Designing a Nanobody Against the ATP Synthase Epsilon Chain

The target is the ATP synthase epsilon chain from Alphaproteobacteria: MSAGLIKTKIISPDQEIYSGNSEMVVLPGEEGDFAAMFEHAPLITYLRAGKIEVFELDNSDKIVYFVSGGFVKVEDNICMIMVDYIKKFSDIDVKSNEEKISQLLNQVDEEKDDSLKSSLLNSIDLLKSENSFALEH

The starting nanobody, numbered sequentially rather than by an antibody scheme, is: QVQLQESGGGLVQPGGSLRLSCAASGSTSSIYAMGWYRQAPGKQRELVAAILSSGRTYYADSVKGRFTISRDNAKNTVYLQMNSLKPEDTAVYYCTAYLRRSGREYWGQGTQVTVSS

Folding the sequences together gives this model.
Amino acid sequence: MSAGLIKTKIISPDQEIYSGNSEMVVLPGEEGDFAAMFEHAPLITYLRAGKIEVFELDNSDKIVYFVSGGFVKVEDNICMIMVDYIKKFSDIDVKSNEEKISQLLNQVDEEKDDSLKSSLLNSIDLLKSENSFALEH
Amino acid sequence: QVQLQESGGGLVQPGGSLRLSCAASGSTSSIYAMGWYRQAPGKQRELVAAILSSGRTYYADSVKGRFTISRDNAKNTVYLQMNSLKPEDTAVYYCTAYLRRSGREYWGQGTQVTVSS
């Protein structure tokens, strides 16, 4: 075999989103993009909001996910990615997100609790970020 | 330990071409992959192209069809041929090398590419 593979898993709190072997996984690290590949040394780091790109051996098309952030642990040739919010780019609905942003903005205007207001604003920022990544892709 | 030396950056008009080079020296026998990242002002660093020891190549969608990565194994050097350059290709381009068992990419100091009309 001329190329090595790294076992890659993407997990949300409730389910396994992806499991497979890949030649490379590009991740949105806090310090910028980085790649996990065959026999990557041990690493634990945070992920910022951004794209996860999975490059499989038998598929010239990469698999692209938007994530709100998360963690990655690389150890023993396994790339374990743990995320809170994730969506495959093919599943992103820009118009639906725009409608949800409008609804959330109205809720922000009515909300008096600073903690709840901040949570609503974070949700708006997430949806805006998701749309921005979808339109660039 | 690996050292990376980049060259070939500069100022070019839209539609023009540049060829970036990156020579690796030092403990090069365990290099598994080499590649190019770029970072534009105010943006996050992104992968542009990579070439694995197998010869397989990968490209960012924004450069596919315009950029070509190649490798001279005898010289431990990678090249990035950049054709049909656009203003949005303006960035600092960083060469990287991934060594088996090292766990992280080694980085060059970067070379500026500016595409200006």

All structures and binding effects described here are computed, not measured.

With L99D in CDR3, the binder likely ranks far above the starting design. Neither leucine nor aspartate keeps a lasting hold on the target, so the contacts do not explain the gain. An effect on the loop's shape or charge is possible. L99D enters the working design.

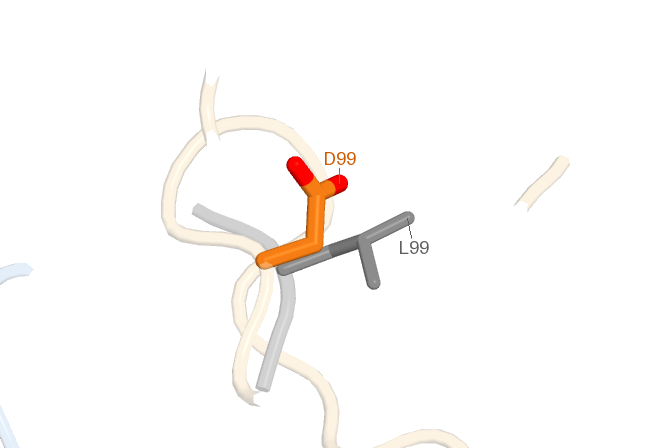
L99D has no target residue near enough to draw; in the close-ups, old side chains are gray, new ones orange and target residues blue. Dashes in these pictures mark polar contacts in a single prediction; only those that persist from model to model count as bonds in the text.

If you make R104K, also in CDR3, predicted binding stays put. Lysine rests against the target's A41 as arginine does, which suggests that either long, positive side chain can serve. The working design keeps R104.

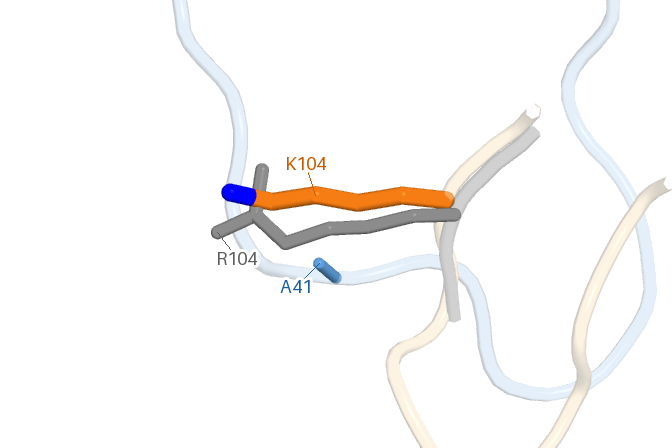
R104K beside target A41.

Consider G103I, one position earlier in the loop. Relative to the working design, predicted affinity is sharply lowered. The backbone of G103 hydrogen-bonds to that of target A41, whereas the isoleucine candidate cannot be placed reliably on the target. A branched side chain may prevent the close approach or backbone shape that glycine allows, and the change is dropped.

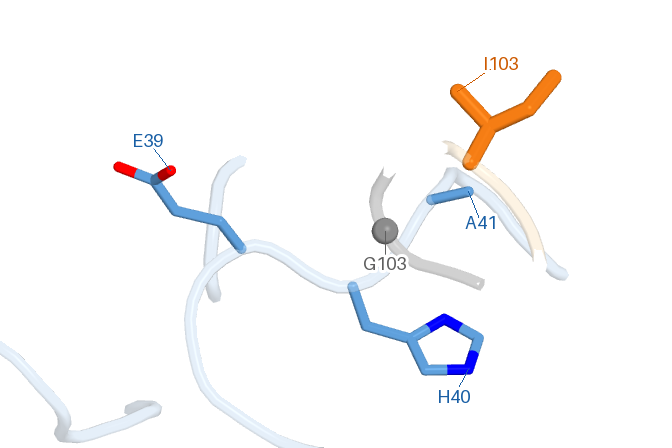
G103I, laid onto the earlier pose, with target E39, H40 and A41.

Under R56G in CDR2, expected affinity falls steeply. The arginine forms a salt bridge with target E23 and hydrogen-bonds to the backbone of target E56 and N59. Glycine has no side chain for these tasks, and the model finds no dependable binding arrangement. This polar anchor appears important, and R56 stays.

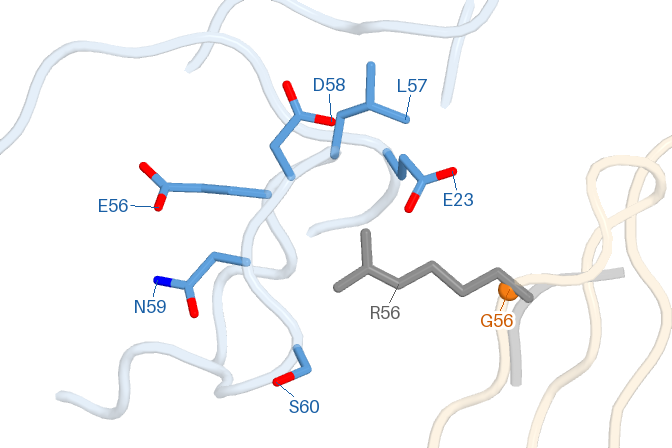
R56G, laid onto the earlier pose, with target E23 and E56 through S60.

With L52Y, also in CDR2, the binder likely ranks far below the working design. Leucine lies against target E23. Tyrosine keeps that contact, adds a hydrogen bond to the E23 backbone and reaches target M37. However, the binder's Y32 and A33 lose M37, and its Y37 loses target D33. The large ring seems to win its contacts at the expense of others, so L52 is retained.

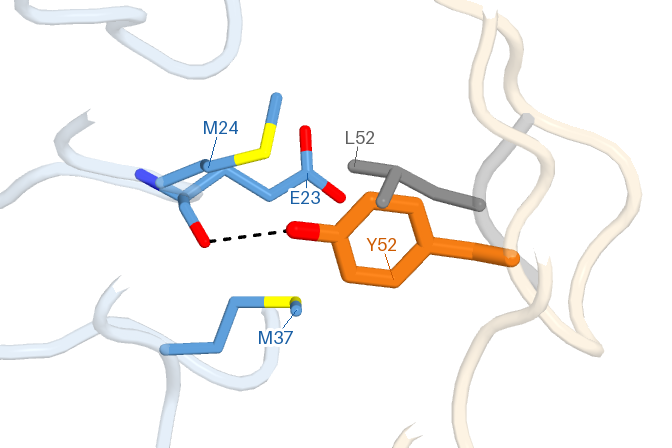
L52Y with target E23, M24 and M37.

If you make R100L in CDR3, predicted binding goes up. Arginine leans on target F38, while leucine touches both F38 and E39. A nonpolar side chain plausibly makes a better partner for the phenylalanine ring. The working design now carries L99D+R100L.

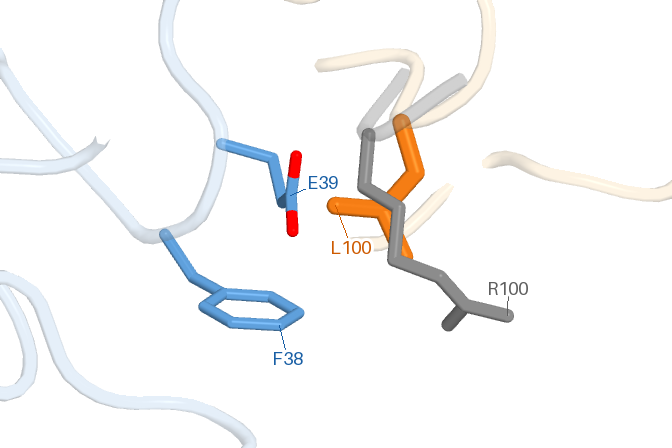
R100L with target F38 and E39.

Consider E105K in CDR3. The binder's computed affinity is greatly lowered, and the candidate has no trustworthy position on the target. The glutamate only grazes target A35, too little contact to explain the loss. Reversing the charge may disturb the loop itself. The change is set aside.

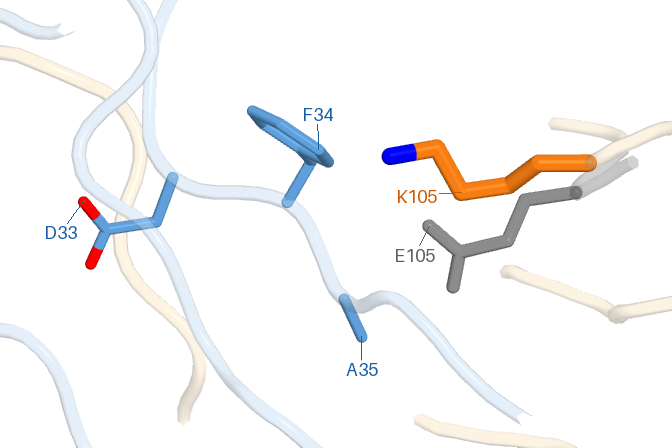
E105K, laid onto the earlier pose, with target D33, F34 and A35.

Under R104G, predicted affinity drops a long way. The arginine's light touch on target A41 disappears, as does a hydrogen bond from the binder's R45 to the backbone of target E31. Since lysine is tolerated here, a long side chain may help support CDR3, while glycine may leave it too flexible. R104 remains.

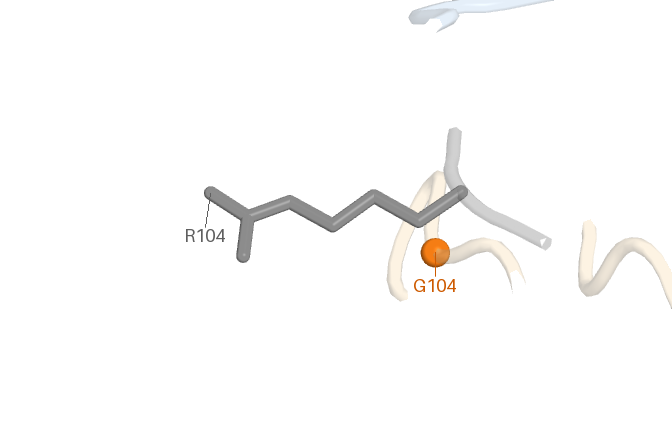
R104G, with the old binder laid onto the new pose and no target residue near enough to draw.

With G103P, the binder likely ranks far beneath the working design. Proline, which has no backbone NH, loses the hydrogen bond to target A41, and the binder shifts. Its Q44 trades target R48 for E31, its Y37 leaves target D33, and its R45 loses the bond to E31. New contacts from binder L47 to target D33 and binder R56 to target F55 evidently do not compensate. Together with the isoleucine result, this argues for glycine, which is kept.

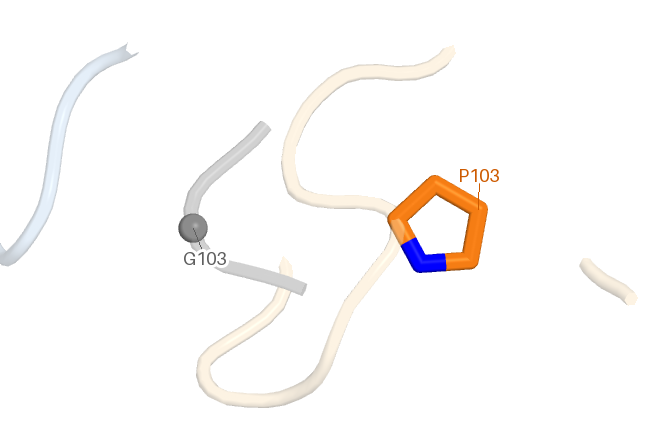
G103P, with the old binder laid onto the new pose and no target residue near enough to draw.

If you make Y59T in CDR2, expected binding is essentially unchanged. Both residues merely brush target K62, so the ring probably contributes little. Elsewhere, binder Q44 and L47 gain hydrogen bonds to target G32 and D33, while binder A50 loses target M24. The working design keeps Y59.

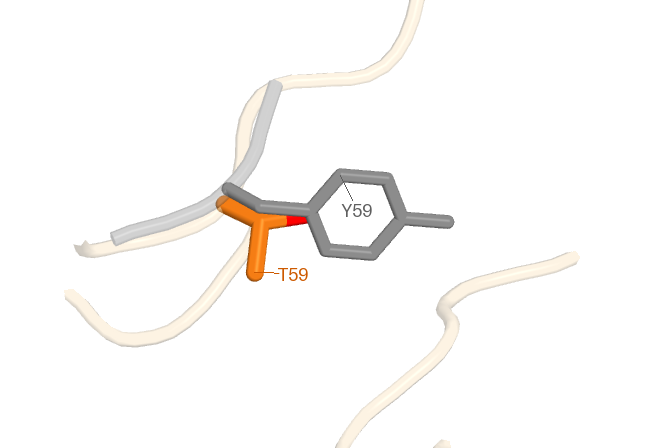
Y59T, with no target residue near enough to draw.

Consider R56K. Relative to the working design, modelled affinity is neither raised nor lowered. Lysine preserves the salt bridge with target E23 and bonds to the target backbone at L57 instead of E56 and N59. The link to E23 seems to matter more than which stretch of backbone is reached. The change is not adopted.

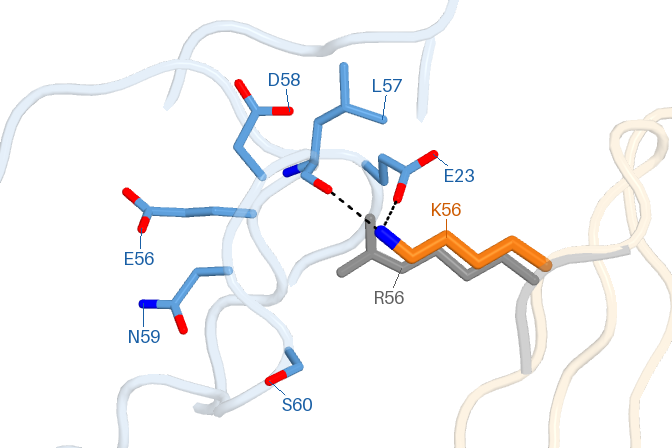
R56K with target E23 and E56 through S60.

Under Y98M in CDR3, predicted affinity goes down. Tyrosine sits against target M37 and H40 and hydrogen-bonds to the backbone of F38 and H40. Methionine keeps the packing but has no hydroxyl for those bonds, which probably accounts for the decline. It comes even though binder Y32 gains a bond to the F38 backbone and binder L52 reaches M37. Y98 stays.

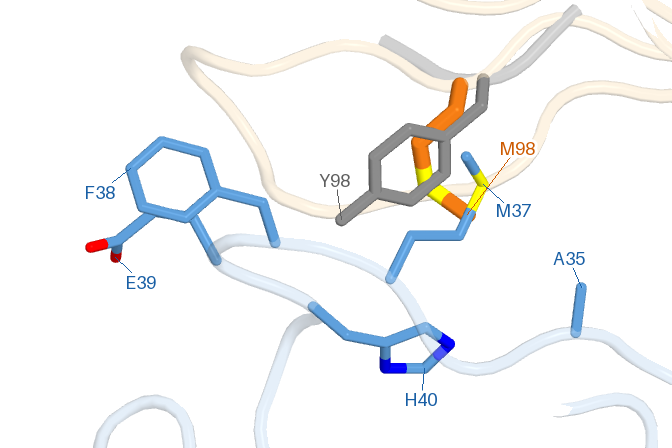
Y98M with target A35 and M37 through H40.

With E105R, the binder likely ranks far lower than the working design. Glutamate's faint contact with target A35 again offers little explanation, and the candidate has no reliable placement. Lysine and arginine behave alike, suggesting that positive charge is unwelcome here, although losing the acid could be the cause instead. E105 is retained.

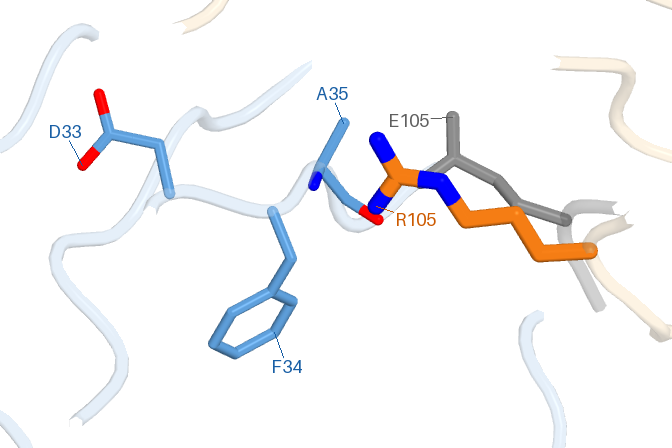
E105R, laid onto the earlier pose, with target D33, F34 and A35.

If you make R56Y, computed binding weakens greatly. Arginine's salt bridge with target E23, its bonds to the target backbone and its contact with target L57 give way to glancing contacts with E23 and F55. Binder A50 also loses target M24. The rigid ring apparently cannot bring its hydroxyl into a useful position, and the change is discarded.

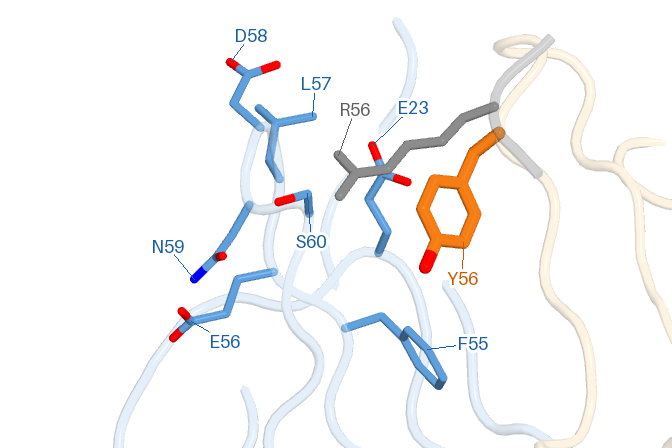
R56Y with target E23 and F55 through S60.

Consider R56N. Here the predicted affinity stays about level with that of the working design. Asparagine gives up the salt bridge and the bonds to the target backbone, but lies against target E23 and hydrogen-bonds to it. Binder S54 also gains a bond to E23, and binder Y98 one to the backbone of target E39. Across the variants at position 56, the apparent requirement is a polar bond to E23, with or without a positive charge. R56 remains in place.

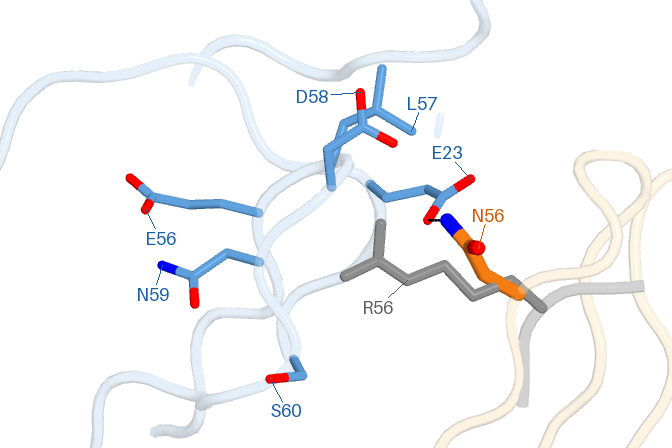
R56N with target E23 and E56 through S60.

Under Y58I in CDR2, expected affinity goes up. Tyrosine hydrogen-bonds to target E23 and rests on target M24 and F55, and isoleucine keeps only the nonpolar contacts. Binder R56 now reaches F55, binder Q44 and L47 gain hydrogen bonds to target G32 and D33, and binder A50 loses M24. Those last three shifts also accompany the neutral Y59T, so the likelier source of the gain is a better fit around the hydrophobic M24 and F55. The working design becomes Y58I+L99D+R100L.

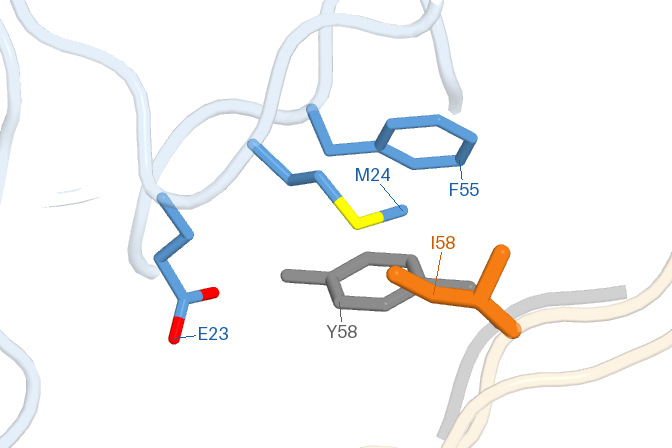
Y58I with target E23, M24 and F55.

With R104K, now in this updated background, the binder likely ranks alongside the working design. Lysine again matches arginine's contact with target A41, supporting the idea that the two are interchangeable here. R104 is kept.

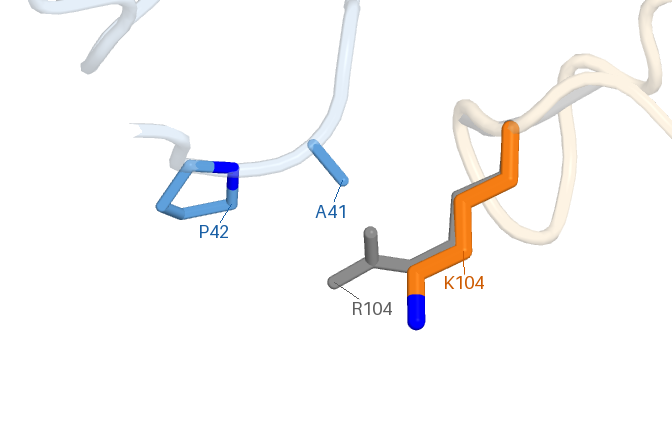
R104K with target A41 and P42.

If you make L52P, predicted binding holds steady. Proline lies against target E23 as leucine does. Binder S54 gains a hydrogen bond to E23 and binder L100 picks up target E39, while binder R56 loses target F55. Binder D61 also moves away from the like charge of target E53. The position seems to accept a compact nonpolar residue far more readily than tyrosine. The change is not carried forward.

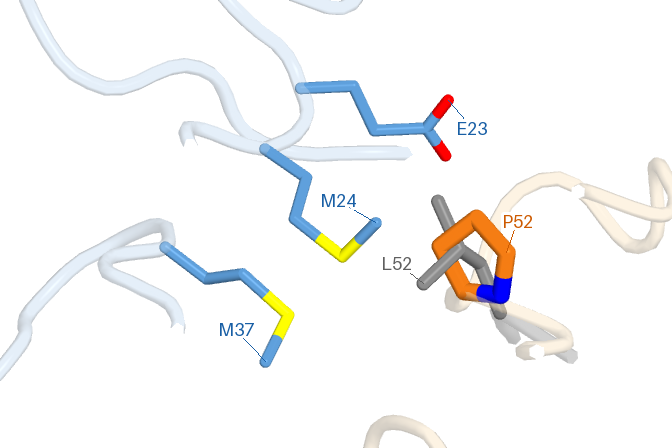
L52P with target E23, M24 and M37.

The best design overall is Y58I+L99D+R100L. It is predicted to bind far better than the starting nanobody, and its interface is modelled with confidence. Its sequence is: QVQLQESGGGLVQPGGSLRLSCAASGSTSSIYAMGWYRQAPGKQRELVAAILSSGRTIYADSVKGRFTISRDNAKNTVYLQMNSLKPEDTAVYYCTAYDLRSGREYWGQGTQVTVSS

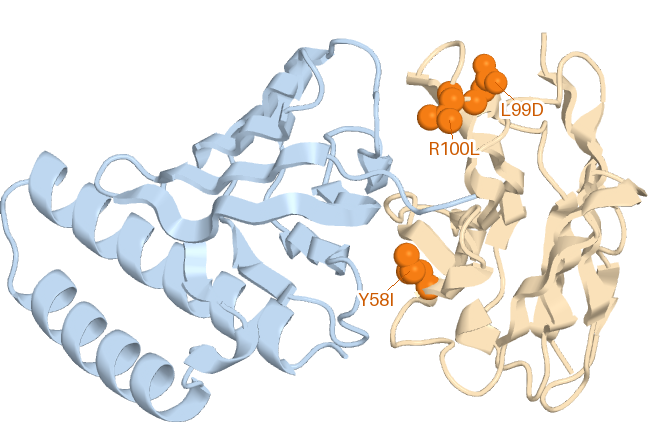
The final complex, with the target pale blue, the binder pale orange and the changed side chains as orange spheres.

For this target, the predictions favor a binder whose CDR2 meets E23, M24 and F55 and whose CDR3 follows the loop from M37 to A41. In CDR2, they favor a side chain at 56 that bonds to target E23 (arginine, lysine or asparagine), isoleucine at 58 against target M24 and F55, and leucine or proline at 52. In CDR3, they favor tyrosine at 98 for both packing and hydrogen bonds, leucine at 100 against target F38, glycine at 103 for the backbone bond to target A41, and arginine or lysine at 104. Aspartate at 99 and glutamate at 105 are also preferred, for reasons the contacts do not reveal.

The binder's Y32 and A33 in CDR1 meet target G4 and M37, its framework residues Y37, Q44, R45 and L47 engage target V26, E31 through D33 and R48, and its D61 pairs with target K62. These positions are untested. Elsewhere in the binder, the predictions advise against tyrosine at 52 or 56, glycine at 56 or 104, methionine at 98, replacing G103, and a positive side chain at 105.